Biochemist: How does a small protein grip a sheet where greasy side chains lie among acidic ones, when burying a charge without a partner is costly? That is the problem posed by this bacterial target, an Activator of Hsp90 ATPase homologue 1/2-like C-terminal domain-containing protein.

The target sequence is: MTLTPLKFEHRIEITAAPDAVLEAFFNPAALEIWWDTVRSVTTPRPLGVYAIEWRTTPFRDELLGTLGGVFYGTVMEFQPGREFFVAEAYWLPPQSNPFGPMALEVSCQVKGPGTSLTVCQSGSDSSDRWERYYGLISSGWKSSLAALKQYLEGEHPHSPPQTKGLSMTGKQQDL

The starting 70-residue minibinder is: MTYEYEIKVYVRGNIAYFYVRSEDGRYAFRVDLGDGTLPPVEFKVPAEDEEEVLEVIEDVIRRARRRSRR

The predicted pose of the binder on its target:
Amino acid sequence: MTLTPLKFEHRIEITAAPDAVLEAFFNPAALEIWWDTVRSVTTPRPLGVYAIEWRTTPFRDELLGTLGGVFYGTVMEFQPGREFFVAEAYWLPPQSNPFGPMALEVSCQVKGPGTSLTVCQSGSDSSDRWERYYGLISSGWKSSLAALKQYLEGEHPHSPPQTKGLSMTGKQQDL
Amino acid sequence: MTYEYEIKVYVRGNIAYFYVRSEDGRYAFRVDLGDGTLPPVEFKVPAEDEEEVLEVIEDVIRRARRRSRR
């Protein structure tokens, strides 16, 4: 059989500027709303931390146990309004062994008045736990991206002034 | 026909972090610069480019080690 890593790709159209779409993955206030995070540490530049924590859910999977926990990895590429790439990523579930290494690739393309957003996540484990996890997170991404679209396209309170984060548009990444 | 790839290297302390982007995918890995040897590197570069990419990586490592010896 092939040893190709399991992976999935989702694409969604969002009527929002690419800068705003990508920023929502690095804005703590946004992450709490669209991705229902408890805590996050996200640094949008090479070698930055990308860490997202969700609360443990009441849903239990037969193989994986309760869900939630922490997804963390290292940002290896960040281009404002265009893309970011997280490598050496792991999922730390509340009740089972970590999953990884994984990679998360997120990219934006201008599409009409908005953005075509593509999310690709991949891993290299071939266990039954991995196949189950893969099925669940692929389905979960569909729901998460729908929530992101609703957040960005809907009216929501003005984000708190994020003057520190607003200057990343157009800036070169440090080396 | 031309097959393009991009290699970026970020050095922090004794660790060199490589980011490789090609038409077929993206890969990232790290190399310890301080021990004088090349650890086994598992990465997903297309097989046809593997030798060329390894040569570039080795060259970058040699240069970084010369600088770190000061």

Structural biologist: All the structures and binding outcomes here are computed, and none has been measured. Each variant is compared with the parent, the best design up to that point. The starting binder has no reliably predicted position on the target.

Biochemist: What does Y19W do, in the binder's second strand?

Structural biologist: Y19 has no contacts we can assign yet. The predicted effect is negative. The variant also fails to dock convincingly, so there is no structural explanation.

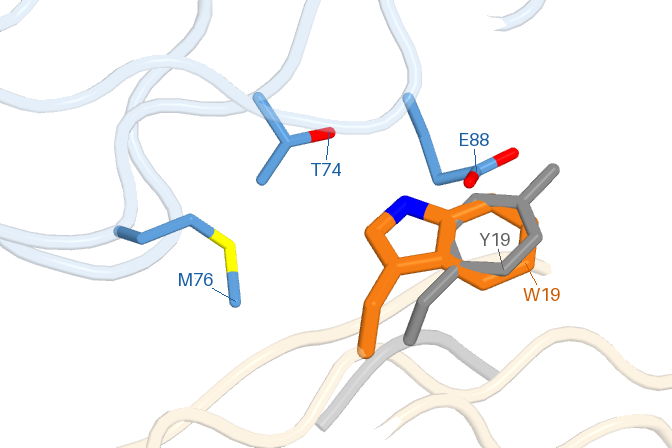
Y19W near target T74, M76 and E88, with the old binder overlaid on the new pose, the old side chain gray, the new one orange and target residues blue. In every panel, a dashed line is a polar contact in that particular model; the text follows the consensus of the predictions, so the two can differ.

Biochemist: And A28Y, in the third strand?

Structural biologist: A28's partners are equally unknown. This mutation has a negative predicted effect. The binder remains unplaced, so we cannot say what the added ring meets.

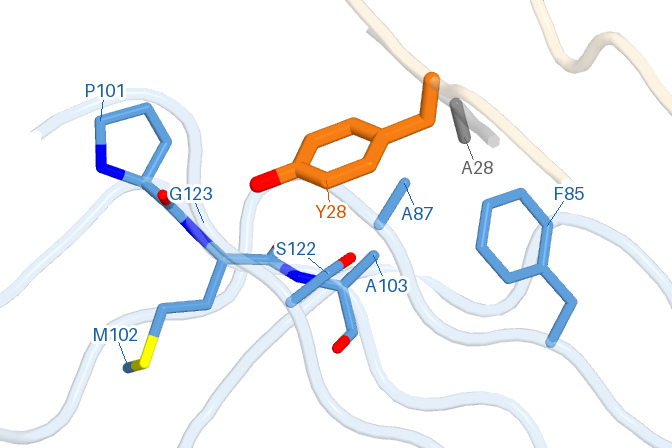
A28Y near target F85, A87 and P101, with the old binder overlaid on the new pose.

Biochemist: What about reversing a charge in the first strand with R12E?

Structural biologist: R12 has no defined contacts either. The predicted effect is positive, and this becomes the parent. A credible pose appears, with E12 against target L47. Leucine offers no charge to pair with, so that contact alone does not explain the gain.

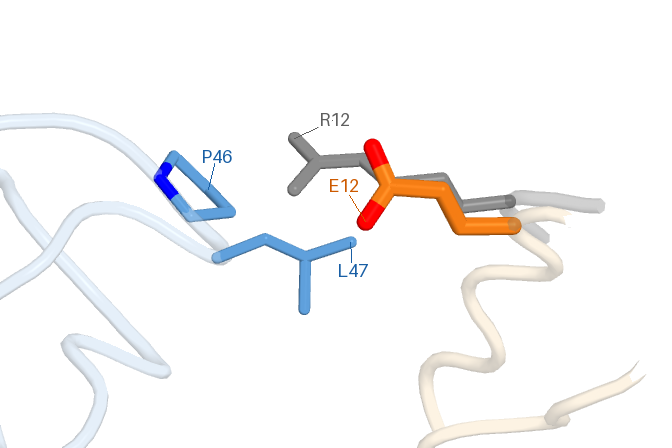
R12E beside target P46 and L47.

Biochemist: How do K8H, Y10I and Y17K fare together?

Structural biologist: Binder K8 forms a salt bridge with target E77, Y10 rests on target P46 and L47, and Y17 also lies against L47. The predicted effect is strongly negative, and the pose is lost. Weakening a charge pair and stripping rings from a nonpolar patch could both contribute.

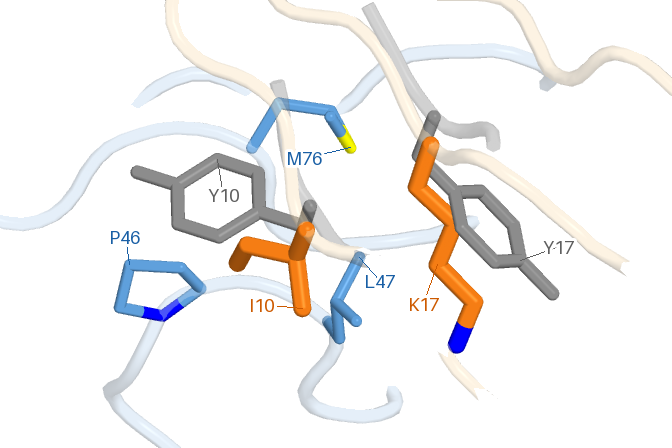
Y10I and Y17K near target P46, L47 and M76, with the variant overlaid on the earlier pose.

Biochemist: And E12Y with F18L and E42A?

Structural biologist: Binder E12 touches target L47, F18 grazes target M76, and loop residue E42 has no steady partner. Together they have a large negative predicted effect. No dependable pose remains, and the blame cannot be assigned to one mutation.

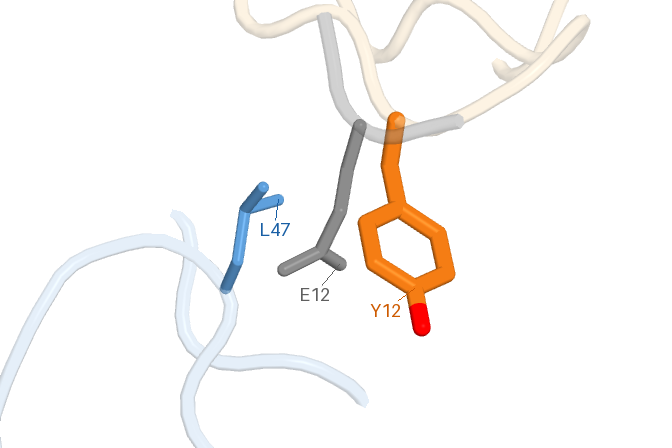
E12Y beside target L47.

Biochemist: What happens with R21S, A28R and R30K?

Structural biologist: Binder R21 and R30 pair with target E83 and E88, respectively, while A28 sits against target M76. The predicted effect is sharply negative, with docking now uncertain. Serine cannot make a salt bridge, and arginine may crowd M76, but neither mutation is isolated.

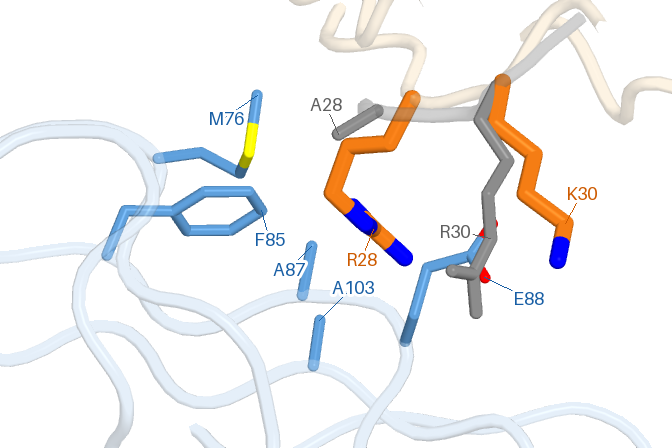
A28R and R30K near target M76, F85 and E88, with the variant overlaid on the earlier pose.

Biochemist: Y10F removes only a hydroxyl. Does that register?

Structural biologist: Y10 covers target P46 and L47. The predicted effect is negative, and the pose becomes unreliable. Apparently a ring alone is insufficient, although the contacts reveal no specific partner for the hydroxyl.

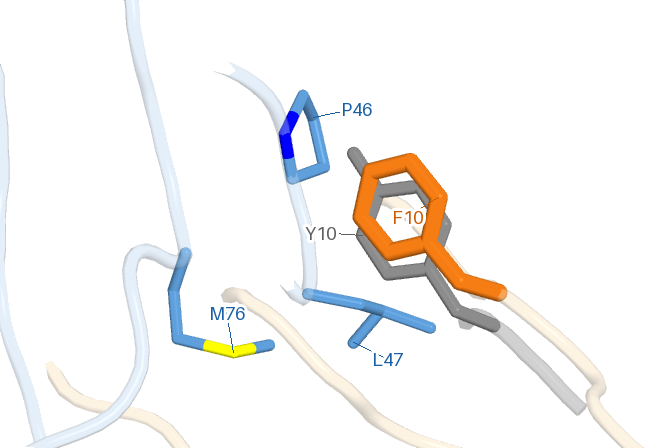
Y10F beside target P46, L47 and M76.

Biochemist: What about V45I, in a binder loop?

Structural biologist: V45 makes no lasting contact with the target. Here the predicted effect is positive, so I45 joins E12 in the parent. Isoleucine makes no lasting contact either. It might improve the binder's own packing, but the interface offers no explanation.

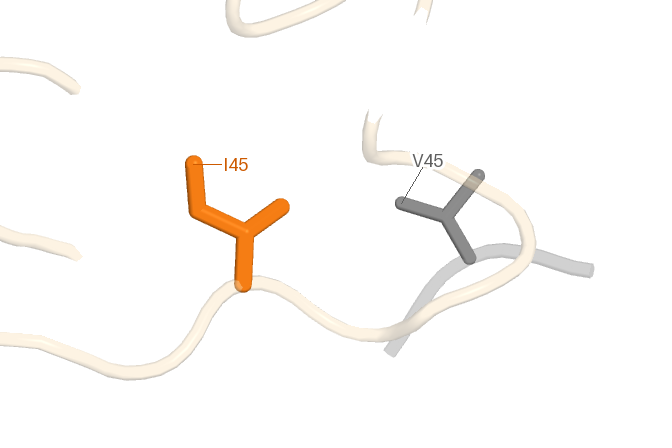
V45I, with the old binder overlaid on the new pose and no target residue close enough to draw.

Biochemist: Can lysine replace arginine in the third strand, as R26K?

Structural biologist: R26 bridges to target E83 and E105 and lies against F85 and E105. The swap has a negative predicted effect. K26 keeps the packing and the E83 pairing but loses the salt bridge to E105, probably because its compact amino group spans the acids less well than arginine's broad guanidinium.

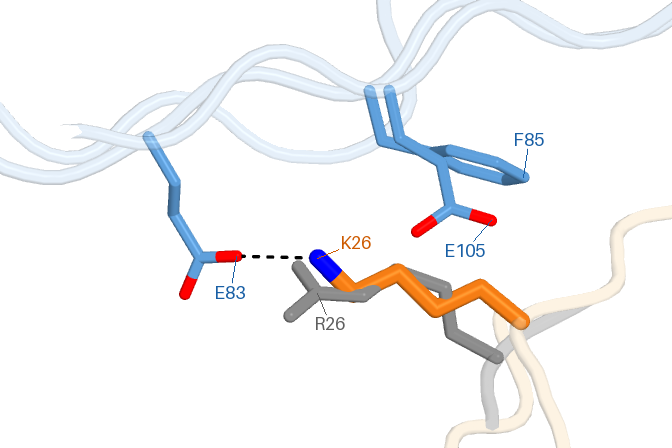
R26K among target E83, F85 and E105.

Biochemist: And Y19F?

Structural biologist: In this parent, Y19 nestles against target M76, E77 and F85. The predicted effect is strongly negative, leaving no trustworthy pose. Tyrosine may suit this mixed surface by offering a ring to the greasy residues and a polar tip near the acid, though no hydrogen bond is established.

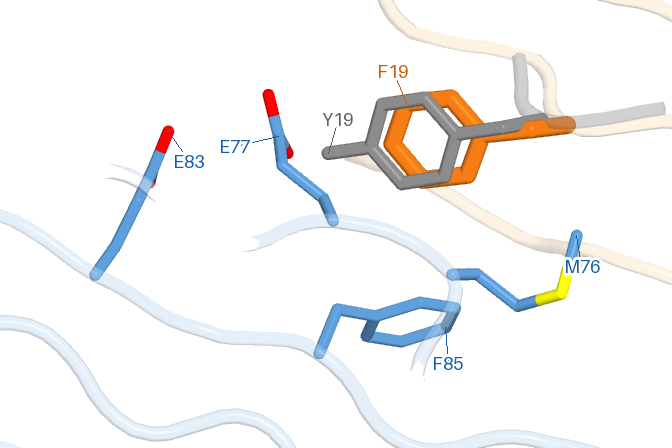
Y19F among target M76, E77, E83 and F85.

Biochemist: What does E12L do?

Structural biologist: E12 leans on target L47. The predicted effect comes out negative, and the binder no longer settles in place. Leucine against leucine sounds attractive, but this position may need polarity or negative charge for reasons the contacts do not show.

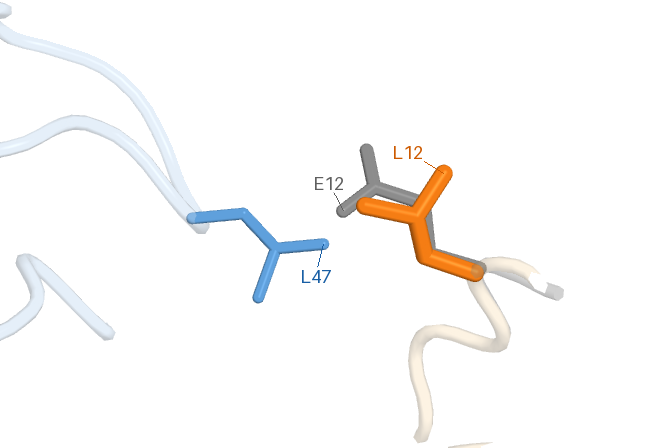
E12L beside target L47.

Biochemist: How about the amides Y10N, E12Q and R30Q together?

Structural biologist: Binder Y10 contacts target P46 and L47, E12 contacts L47, and R30 only brushes target E88 in this parent. The set has a large negative predicted effect and no convincing pose. Losing the ring could matter, but so could neutralizing either charge.

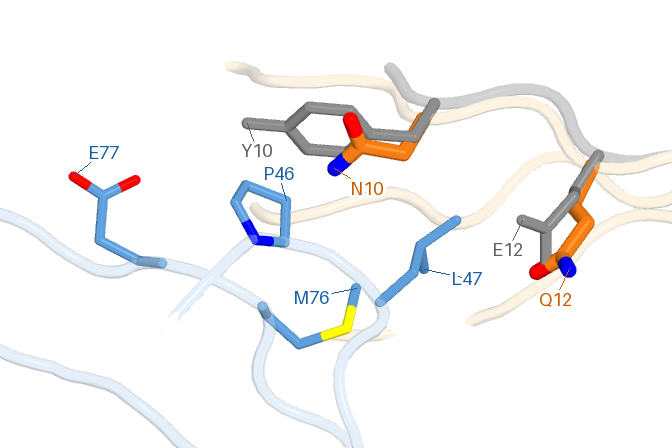
Y10N and E12Q near target P46, L47, M76 and E77.

Biochemist: What if position 26 is aromatic, with R26Y?

Structural biologist: R26 pairs with target E83 and E105 while resting on F85. The predicted effect is heavily negative, and the pose dissolves. Tyrosine removes the positive charge that even lysine preserves, which probably leaves those acids uncompensated.

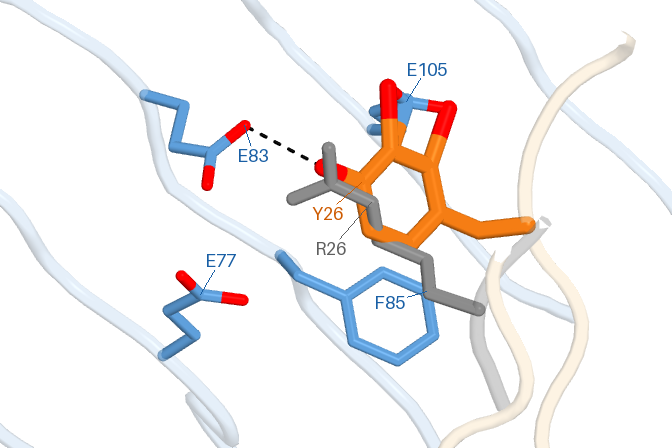
R26Y near target E77, E83, F85 and E105.

Biochemist: And the opposite exchange in the second strand, Y19R?

Structural biologist: Y19 lies across target M76, E77 and F85. The predicted effect is negative by a wide margin, with no reliable docking. Arginine could in principle pair with E77, but probably covers the greasy neighbors poorly. With tryptophan and phenylalanine also disfavored, tyrosine's particular shape and polarity seem to matter.

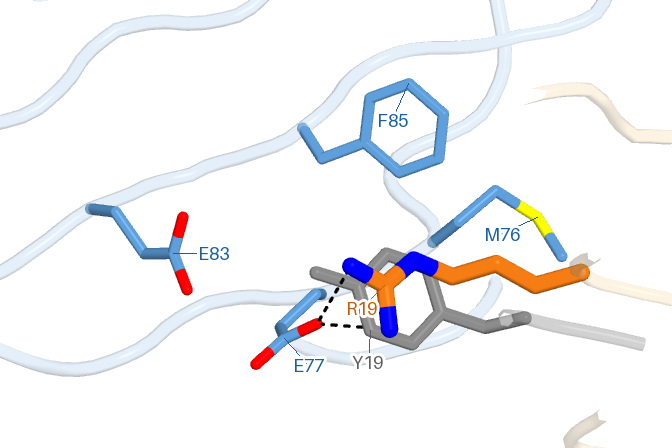
Y19R among target M76, E77, E83 and F85.

Biochemist: What comes of Y10R, D32E and S68L?

Structural biologist: Y10 sits on target P46 and L47, whereas binder D32, in the third strand, and S68, in a loop, lack steady partners. The combination has a strongly negative predicted effect and loses the pose. I suspect Y10R, since it alters a contacting residue, but the others could contribute.

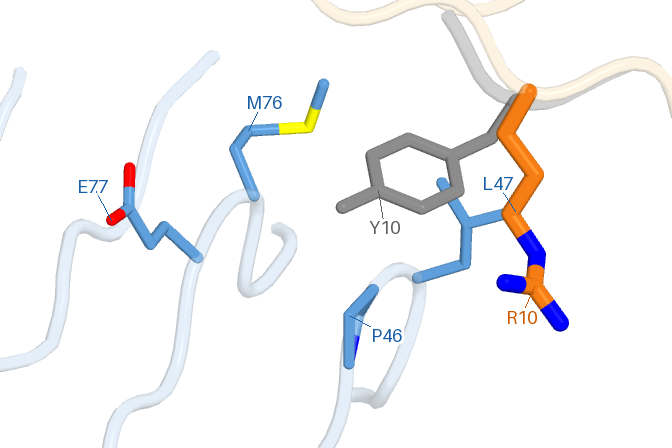
Y10R near target P46, L47, M76 and E77.

Biochemist: And P39A, in the fourth strand?

Structural biologist: P39 has no persistent target contact. Its replacement has a positive predicted effect and is carried forward. A39 has no such contact either, but binder P40 now meets target E88, and binder E42 meets target P101. Removing proline's backbone constraint may let this stretch approach the target.

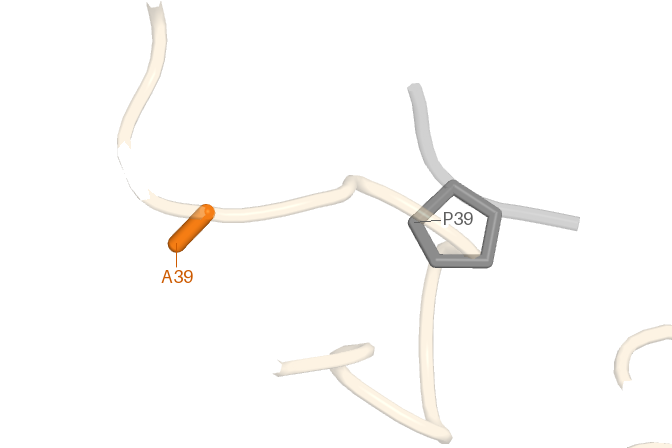
P39A, with the old binder overlaid on the new pose and no target residue close enough to draw.

Biochemist: What about R26K combined with the loop mutations V41M and E42G?

Structural biologist: Binder R26 pairs with target E83 and E105 and touches F85, V41 has no steady partner, and E42 rests on target P101. The predicted effect is positive, and all three enter the parent.

K26 again gives up the E105 salt bridge. M41, however, fits against target T74, M76 and E88, with a backbone-to-backbone hydrogen bond to E88. Binder G42 only skims P101 and P40 leaves E88, while binder F43 gains target S122, G123 and S124. Since R26K alone is unfavorable in an earlier parent, the loop probably supplies the gain, though methionine's reach and glycine's flexibility cannot be separated.

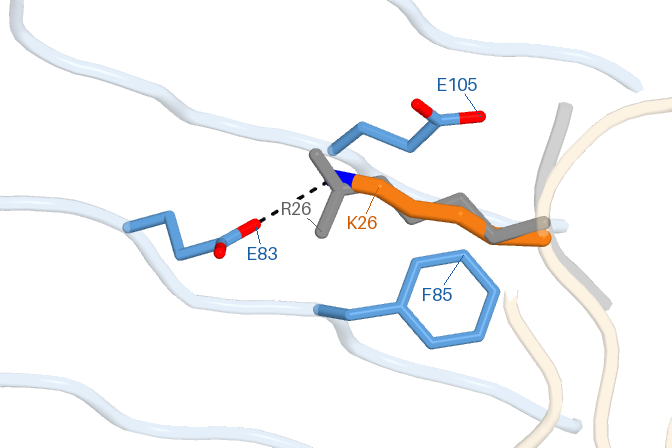
R26K among target E83, F85 and E105.

Biochemist: What does I15T do, in the second strand?

Structural biologist: I15 has no regular contact with the target. The predicted effect is neutral, and the parent stays. T15 finds no partner either, which fits a position outside the interface.

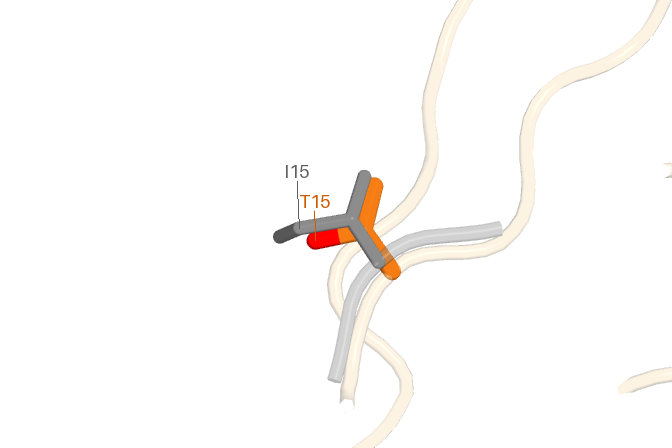
I15T, with no target residue close enough to draw.

Biochemist: Which design comes out best overall?

Structural biologist: The one carrying R12E, R26K, P39A, V41M, E42G and V45I. Its predicted binding is far better than the start's, and its modelled interface is confident.

Its sequence is: MTYEYEIKVYVEGNIAYFYVRSEDGKYAFRVDLGDGTLAPMGFKIPAEDEEEVLEVIEDVIRRARRRSRR

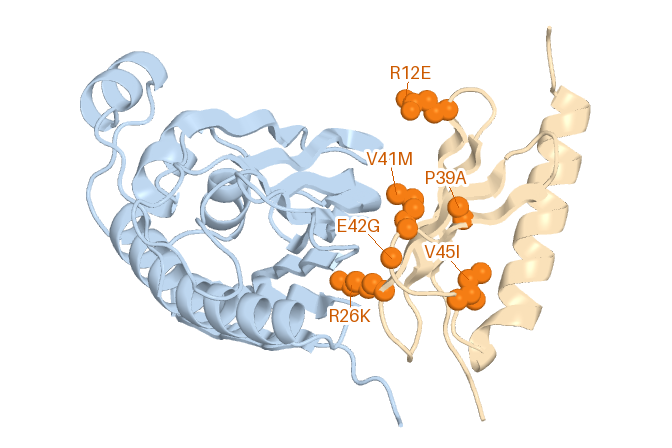
The final complex, with the target pale blue, the binder pale orange and side chains that differ from the start as orange spheres.

Biochemist: So what does this target want from a binder?

Structural biologist: The predictions favor nonpolar cover bordered by positive charges. Binder Y10 and Y17 cover target L47, with Y10 also on P46, and Y19 spans target M76, E77 and F85. Tyrosine is preferred at 10 and 19, glutamate at 12, and small alanine over tyrosine at 28, beside target M76.

Binder K8 pairs with target E77, R21 and K26 with E83, and R30 with E88, although binder E6 remains close to the like charge of target E77. Position 26 favors a cation, with arginine ahead of lysine in the direct comparison. Alanine at 39 and isoleucine at 45 appear to help indirectly, and a loop bearing M41, G42 and F43 extends the interface to target T74 and S122 through S124.

The predictions argue against removing the hydroxyl at 10 or 19, placing arginine or leucine at 12, and trading the charge at 26 for a ring.